# Tuning a nanobody against Cse60

The target is sporulation protein Cse60 from Ligilactobacillus murinus.

Target sequence: MKVRLFTEFLDGNIPLRVQIENSELESEINEFIEDKRVIDIKYQSTLTTILNRYGHKEPQYECSALVMYEEDKNEVL

Starting nanobody, numbered sequentially along the chain: EVQLLESGGGEVQPGGSLRLSCAASGFTIGTSLVSWYRQAPGKQREWVSTINTVGVTAYAESVKGRFTISRDNAKNTLYLQMSSLRAEDTAVYYCAKIDAGPGDRFHFQYSWGQGTLVTVKP

Backbone model:
């Protein structure tokens, strides 16, 4: 069993739901798992605060997906 | 080249209505996450509304029920219909294209227009 962690950051001022559909994270995961046997995927989002380039606090979503998989797709699938 | 050009701003009385337009070039508006922001004098730019690639919309609490975001894919144009305008809606309104750049997990990529001024007279 192997694991791969994917992470992306989204604008915390915008509701998460309108940002995550067709996101780059979703596309990266789908491309990665195309030739894998997926065991499980665990997703987490956390709202955090960062400083922008002007020194002001801004909200940010940190979104992570842990993909649990096996490389050998052509034997068991 | 990505360009965004806002129009439709002006002076209006309280309770009035305006429609803002944002003409886009260099990308297809219907396949992008596009938003309206506004900035009042001396304040930070604040999010107003977003429409995503599948047409789901969201609004800041301060504008819900008064503003409607929409797009016309044939004209490649984003709109903001504003109603029941108040003095606190006075700001420069910007449209924005938001991308999470490939391979960059630590910031947003924004393309901004030059803005259009909306003034709601007291």
């Amino acid at each position: 069993m192997k694991v791969r962690l994917f992470t992306e950051f989204l604008d915390g001022n915008i509701p998460l739901r309108v940002q995550i559909e067709n996101s780059e994270l979703e596309s990266e995961i789908n491309e990665f798992i195309e030739d894998k046997r997926v065991i499980d995927i665990k997703y987490q989002s956390t709202l955090t605060t960062i400083l922008n380039r002007y020194g002001h606090k801004e909200p940010q979503y940190e979104c992570s997906a842990l993909v649990m998989y096996e490389e050998d797709k052509n034997e068991v699938l | 080249e990505v360009q965004l050009l806002e129009s439709g701003g002006g002076e209006v009385q309280p309770g009035g209505s305006l429609r803002l337009s944002c003409a886009a070039s260099g990308f297809t508006i219907g396949t992008s996450l596009v938003s309206w922001y506004r900035q009042a004098p001396g304040k930070q730019r604040e999010w107003v509304s977003t429409i995503n690639t599948v047409g789901v919309t969201a609004y800041a609490e301060s504008v819900k029920g008064r503003f409607t975001i929409s797009r016309d894919n044939a004209k490649n144009t984003l709109y903001l219909q504003m109603s029941s305008l108040r003095a606190e809606d006075t700001a420069v309104y910007y449209c924005a294209k938001i991308d999470a750049g490939p391979g960059d997990r630590f910031h947003f990529q924004y393309s901004w227009g030059q803005g259009t001024l909306v003034t709601v007279k007291p």

All structures and binding effects here are computed predictions that have not been tested by experiment.

1. Problem: Quick sanity check on A58M: predicted gain, loss, or wash? Solution: Loss. In the binder's CDR2 loop, A58 rests against target P15 and V18. With methionine there, the model finds no convincing way to dock the nanobody, which suggests too little room for a long side chain. The starting design remains the current lead.

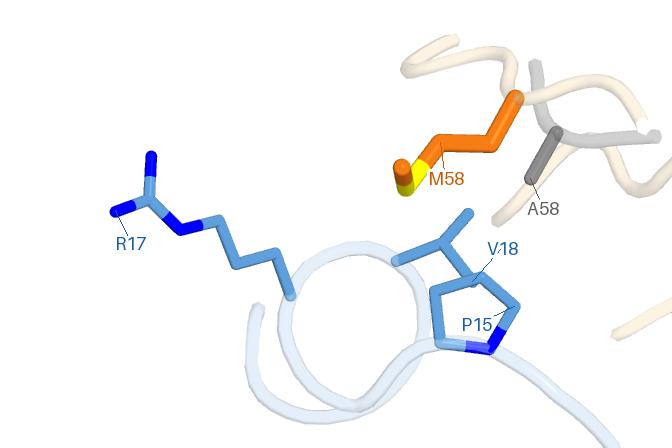
A58M beside target P15, R17 and V18, with the old side chain in gray, the new one in orange and target residues in blue. In every panel, a dashed line is a polar contact in that particular model; the text goes by what most predictions agree on, which may be fewer bonds.

2. Problem: Does the R105N/F108H mutant show enhanced predicted affinity over the current lead? Solution: No, comparable. In CDR3, R105 lies against target F9, which asparagine only grazes. F108 packs against target L10, D11 and Q60, whereas histidine sits on F9 and L10 and hydrogen-bonds to their backbone. The nanobody shifts, adding a bond from its T57 backbone to target R17. New polar contacts may simply offset lost packing.

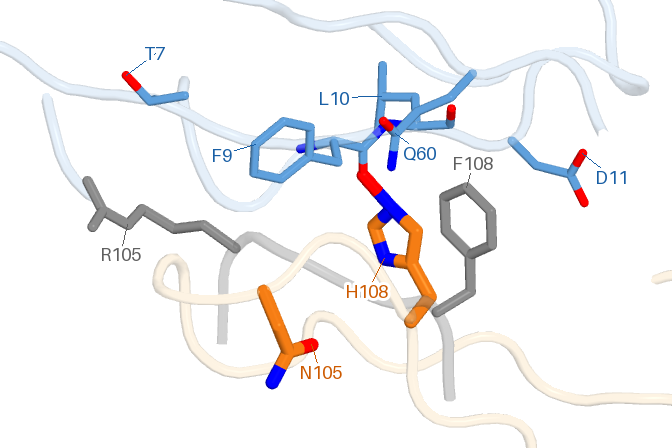
R105N/F108H with target T7, F9, L10, D11 and Q60.

3. Problem: Is R105M/F108P something I'd regret ordering, binding-wise? Solution: No, it improves predicted binding. M105 gives up arginine's contact with target F9, while P108 settles against target F9, L10 and Q60. The binder repositions: V56 and A58 lose their packing with target V18, but A100 meets target E8 and G101 forms a backbone-to-backbone hydrogen bond with F9. Rigid proline may shape CDR3 to fit this target strand, though neither change is tested alone. Both carry forward.

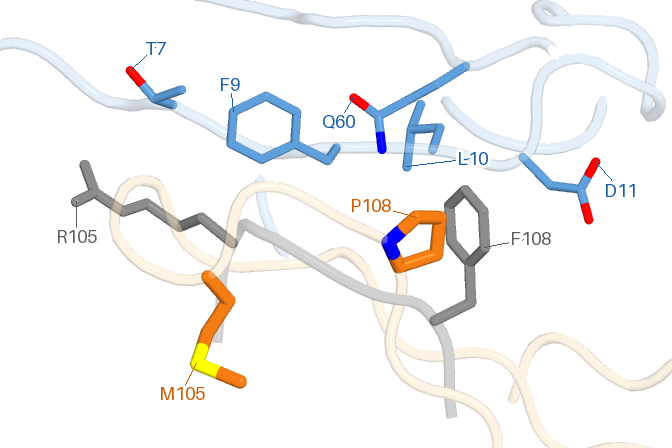
R105M/F108P with target T7, F9, L10, D11 and Q60.

4. Problem: Is V54Y/V56L a gain, a loss, or a wash in the model? Solution: A wash. In CDR2, Y54 leans on target E21 as valine does, and position 56 still only skims the target helix. Extra contacts appear from binder L33 to target N22 and from binder N52 and T53 to target E21, but they bring no clear benefit.

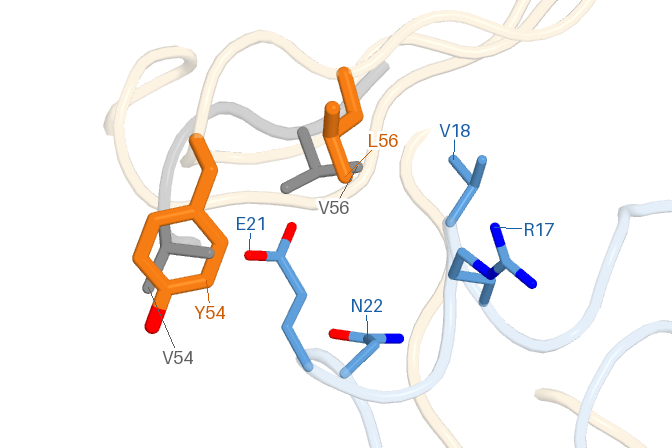
V54Y/V56L near target R17, V18, E21 and N22.

5. Problem: Is L33Y/A58Y expected to bind more tightly than the current lead? Solution: No, far more weakly. L33 in CDR1 normally sits against target Q19, and A58 against target P15. With two tyrosines, no reliable bound arrangement emerges. Crowding at 58 would fit the A58M result, but the change at 33 could also contribute.

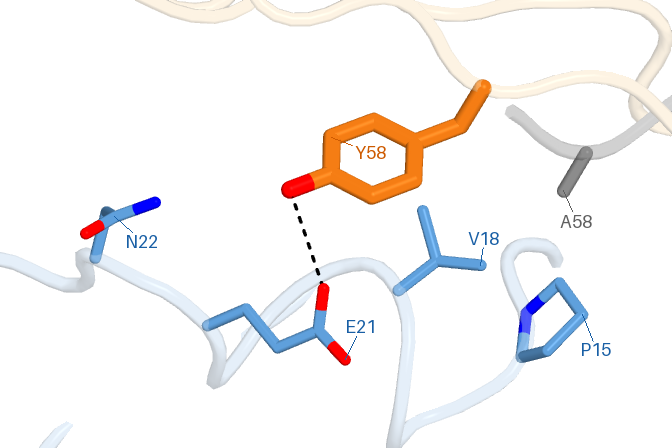
A58Y, one of the two changes, with target P15, V18, E21 and N22.

6. Problem: Would I regret ordering V54Y by itself? Solution: Not really; predicted binding is about the same. Either side chain packs against target E21, and binder L33 picks up a contact with target N22. Position 54 seems to have room for a ring without much use for it, so valine stays.

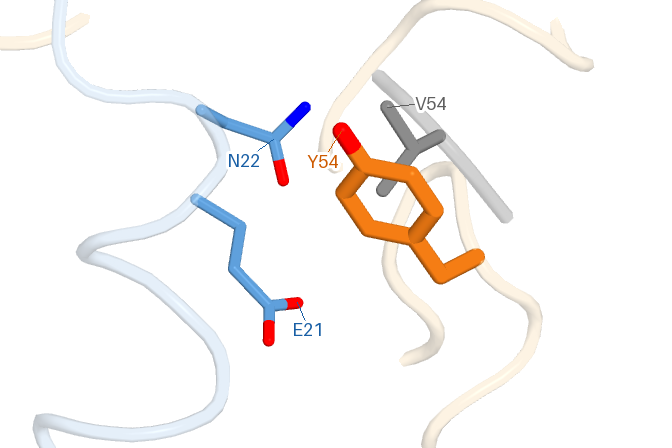
V54Y next to target E21 and N22.

7. Problem: Quick check on V56S: predicted gain, loss, or wash? Solution: Gain. V56 only brushes target R17, V18 and E21, while serine's hydroxyl hydrogen-bonds to E21. Nearby, binder N52 also bonds to E21 and binder T53 to target N22, and A58 takes over from N52 in packing against target V18. A small polar group seems to suit the target's carboxylate better than a hydrocarbon does. This mutant becomes the current lead.

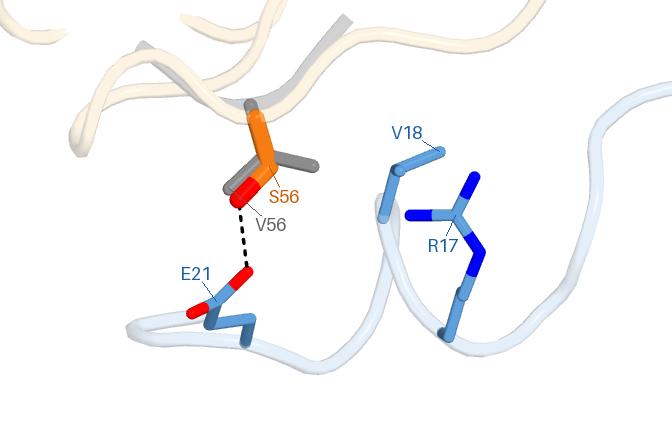
V56S with target R17, V18 and E21.

8. Problem: Does T57D/Y110L show enhanced affinity in the model? Solution: No, greatly diminished. Position 57 in CDR2 keeps its backbone hydrogen bond to target R17, but leucine at 110 in CDR3 cannot replace tyrosine's bond to target D11. More of CDR3 lets go too: A100, G101 and F106 lose their links to target E8, F9 and Q60, respectively. That pattern points toward Y110L, although the pair does not isolate it.

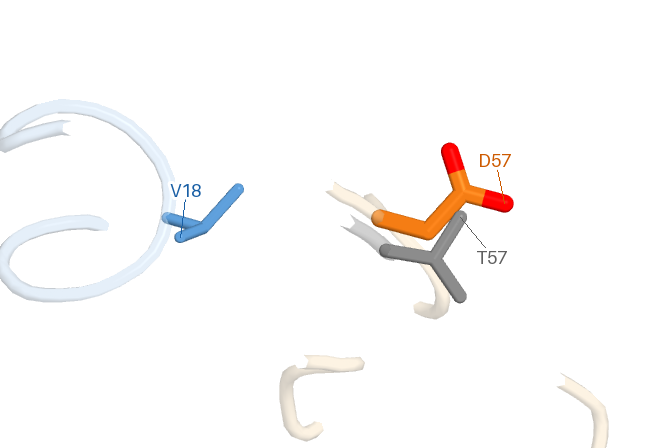
T57D, one of the two changes, with target V18.

9. Problem: Is T57E an order I'd regret? Solution: Not really; computed binding is essentially unchanged. The backbone bond to target R17 disappears, leaving glutamate at the fringe of target R17 and V18. That bond looks dispensable, and tolerance of an acid here adds to the suspicion that Y110L hurts the previous mutant. T57 stays.

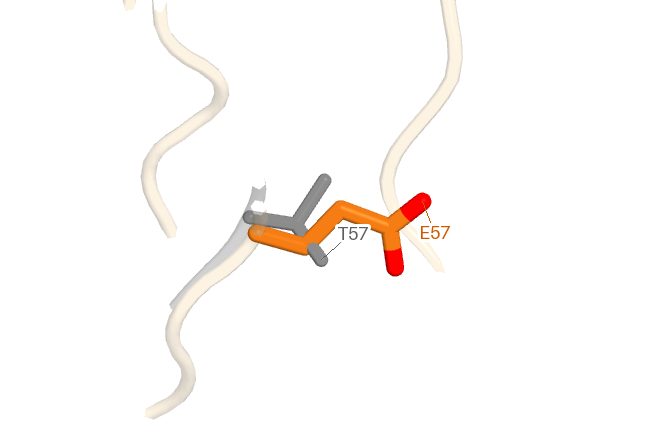
T57E, with no target residue close enough to be drawn.

10. Problem: What is the forecast for P102R: gain, loss, or wash? Solution: Gain. P102 in CDR3 hardly reaches target T7 and F9. Arginine packs along target E8 and E24 and forms salt bridges with E24 and E28, so a long, positive side chain appears well matched to this acidic helix. Binder H107 and P108 also gain contacts with target Q60. P102R joins the current lead.

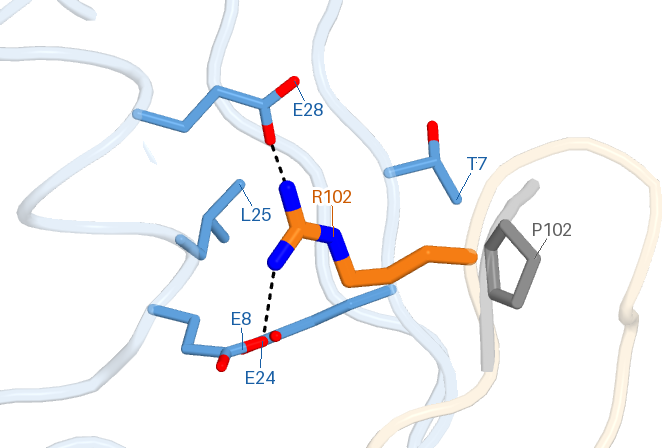
P102R among target T7, E8, E24, L25 and E28.

11. Problem: Does F106P improve on the current lead's predicted affinity? Solution: No, it is comparable. Proline preserves both roles of this CDR3 residue, packing against target F9 and bonding through its backbone to target Q60. Binder R102 loses its salt bridge with target E24 at no evident net cost. The change is set aside.

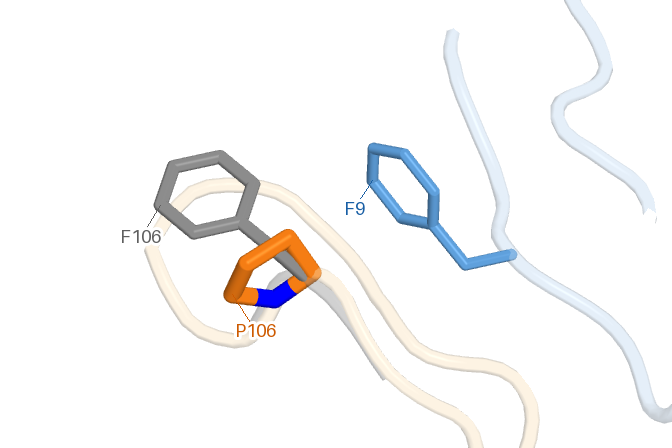
F106P beside target F9.

12. Problem: Would I regret ordering L33T/G101F? Solution: Probably; predicted binding gets far worse. The shorter T33 loses leucine's packing against target Q19 and only grazes V18. F101 loses glycine's backbone bond to target F9 and scarcely meets E8. Binder R102, H107 and P108 also lose links to target E24, Q60 and F9, respectively. Bulk at 101 may pry CDR3 off the strand, but the two effects cannot be separated.

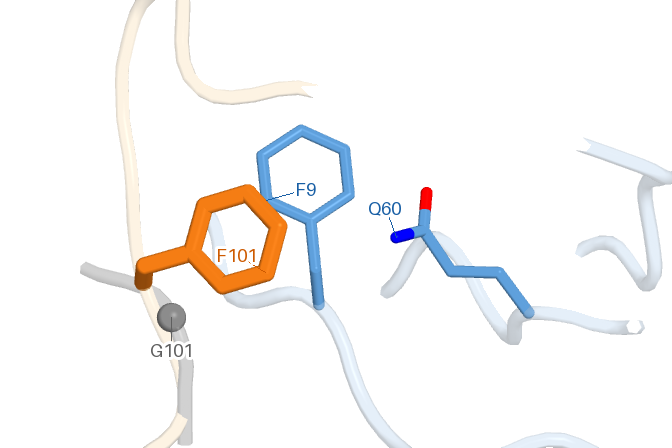
G101F, one of the two changes, with target F9 and Q60.

13. Problem: Quick sanity check on F106Q: modelled gain, loss, or wash? Solution: Wash. Glutamine also lies against target F9 and keeps the backbone bond to target Q60. Three very different residues perform alike, suggesting that the main chain matters more here than the side chain. F106 stays.

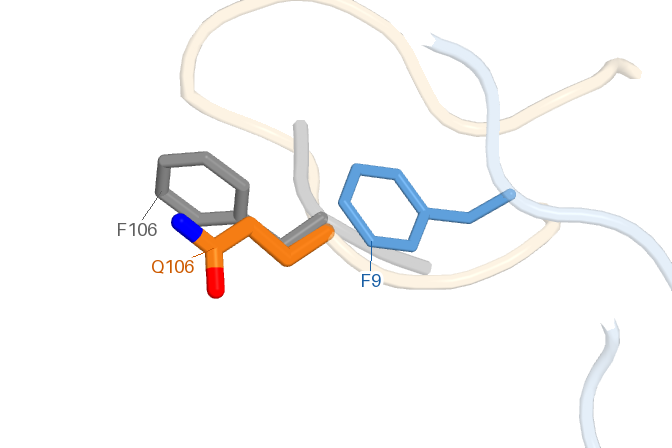
F106Q beside target F9.

14. Problem: Does the S56T mutant have higher predicted affinity than the current lead? Solution: No, similar. Threonine retains a hydroxyl and the hydrogen bond to target E21, probably the feature that counts. Packing against target V18 passes from binder A58 to T50 and N52, and the T57 backbone releases target R17. Serine is kept.

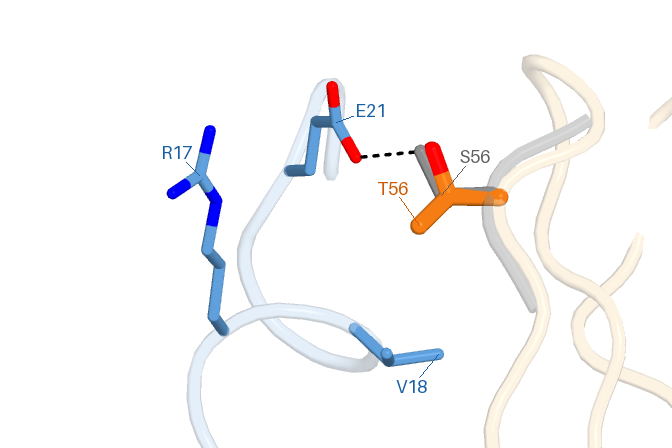
S56T with target R17, V18 and E21.

15. Problem: Is N52E something I'd regret, binding-wise? Solution: Probably; binding is predicted to weaken. N52 in CDR2 hydrogen-bonds to target E21 and to the backbone of target V18. Glutamate touches both but makes neither bond, and binder V54 loses contact with target N22. The likely trouble is that a hydrogen-bond donor gives way to a negative charge right beside the target's E21.

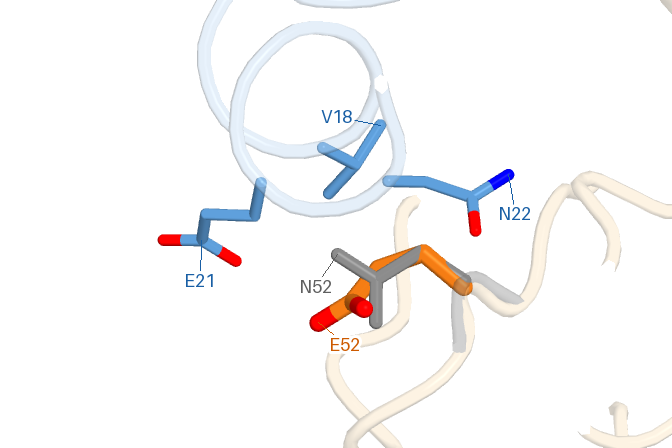
N52E near target V18, E21 and N22.

16. Problem: Does R102P/P108L compute as a gain, a loss, or a wash? Solution: A loss. Returning to proline at 102 removes the salt bridges to target E24 and E28. L108 still covers target F9 and L10 but trades Q60 for D11. Binder A100 also leaves target E8, and framework Q44 leaves target H56. Undoing the helpful P102R could explain the drop, so leucine's own effect is uncertain.

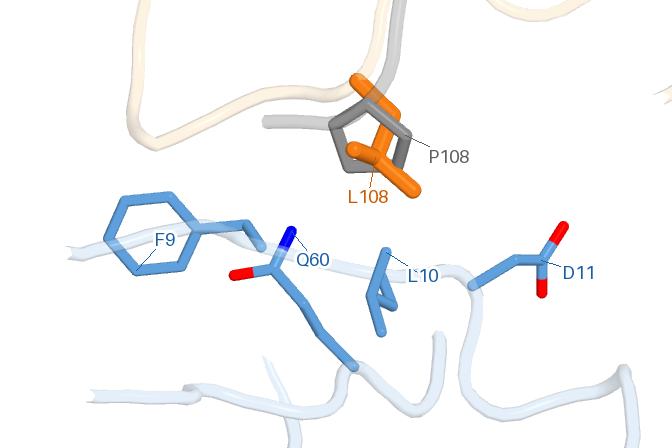
P108L, one of the two changes, with target F9, L10, D11 and Q60.

17. Problem: Does A58L enhance predicted affinity? Solution: No, it sharply diminishes it. Leucine keeps alanine's contacts with target P15 and V18 and adds R17, and binder T50, N52 and Y110 gain packing too. Meanwhile, framework W47 loses target N13, and the T57 backbone loses its bond to target R17. These contacts alone do not explain so large a fall, though a cramped site would fit every larger residue tried at 58.

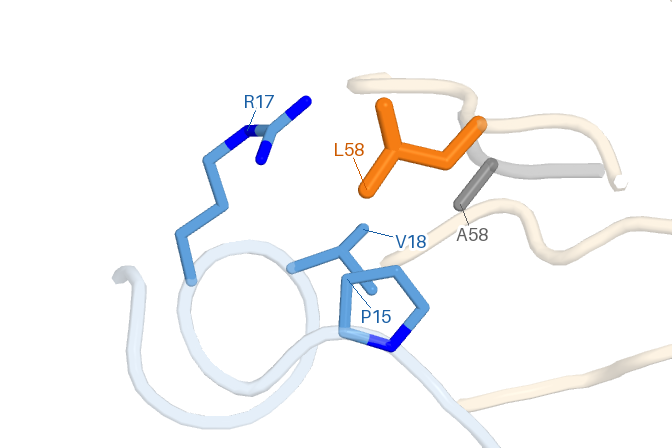
A58L with target P15, R17 and V18.

18. Problem: Would I be sorry to order H107Y? Solution: Not really; expected binding holds steady. Either ring at this CDR3 position rests on target I50. Tyrosine drops histidine's hydrogen bond to target Q60, and binder P108 loses touch with Q60 too, suggesting that neither contact is essential. H107 stays.

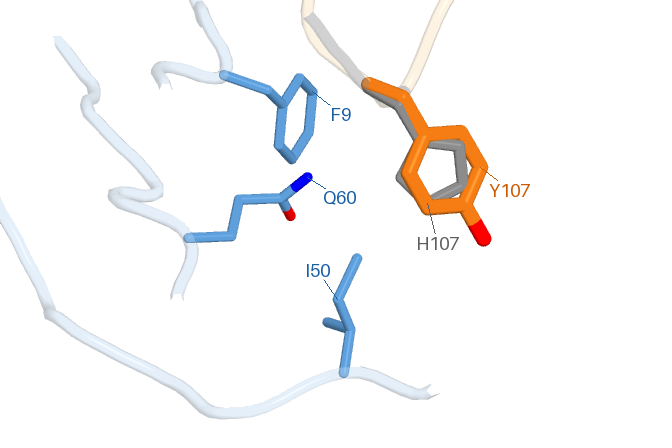
H107Y with target F9, I50 and Q60.

19. Problem: Quick check on N52F: predicted gain, loss, or wash? Solution: A large loss. Phenylalanine cannot supply asparagine's hydrogen bonds to target E21 and the V18 backbone, and the model no longer places the nanobody with any certainty. Together with N52E, this suggests that the site needs a compact hydrogen-bond donor.

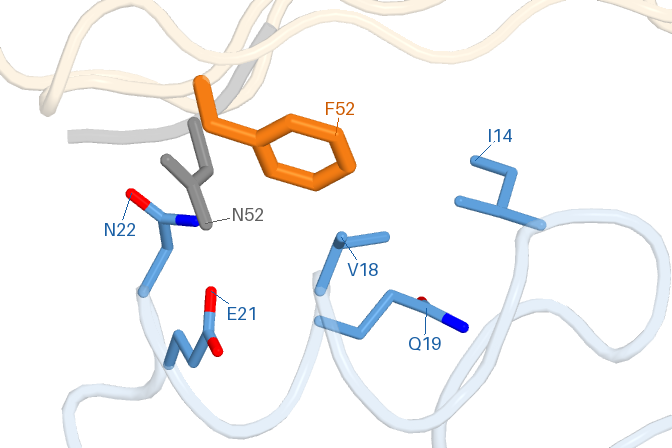
N52F among target I14, V18, Q19, E21 and N22.

The best design overall is mutant 10, which carries V56S/P102R/R105M/F108P. It is predicted to bind far better than the starting nanobody, with moderate confidence in the modelled interface.

Final sequence: EVQLLESGGGEVQPGGSLRLSCAASGFTIGTSLVSWYRQAPGKQREWVSTINTVGSTAYAESVKGRFTISRDNAKNTLYLQMSSLRAEDTAVYYCAKIDAGRGDMFHPQYSWGQGTLVTVKP

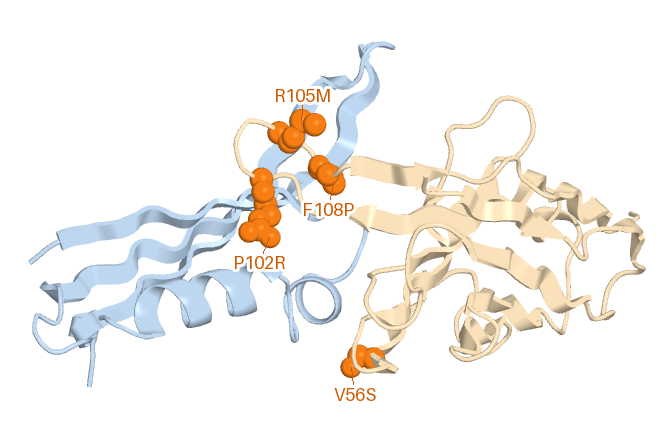
The whole final complex, with the target in pale blue, the binder in pale orange and side chains that differ from the start as orange spheres.

So what does Cse60 want from a binder? Around target V18, E21 and N22, the predictions favor compact, polar CDR2 residues: asparagine at 52, a hydroxyl from serine or threonine at 56, and a further hydrogen bond from T53. Alanine at 58, against target P15 and V18, beats every larger replacement tried.

Along the target strand from E8 to D11, they favor a close-fitting CDR3, with G101 bonding backbone to backbone, P108 against target F9 and L10, and Y110 joining framework Y37 in bonding to target D11. L33 adds packing against target Q19. The evidence for binder positions 33, 101, 108 and 110 comes from paired changes, with P108 arriving alongside M105. The case for arginine at 102, reaching target E24 and E28, is more direct because that change is tested alone.

Binder positions 54, 57, 106 and 107 tolerate the single changes tried without improving. The predictions argue against bulk at 58, an acid or an aromatic ring at 52, and changes that pull CDR3 away from the target's strand or its acidic helix.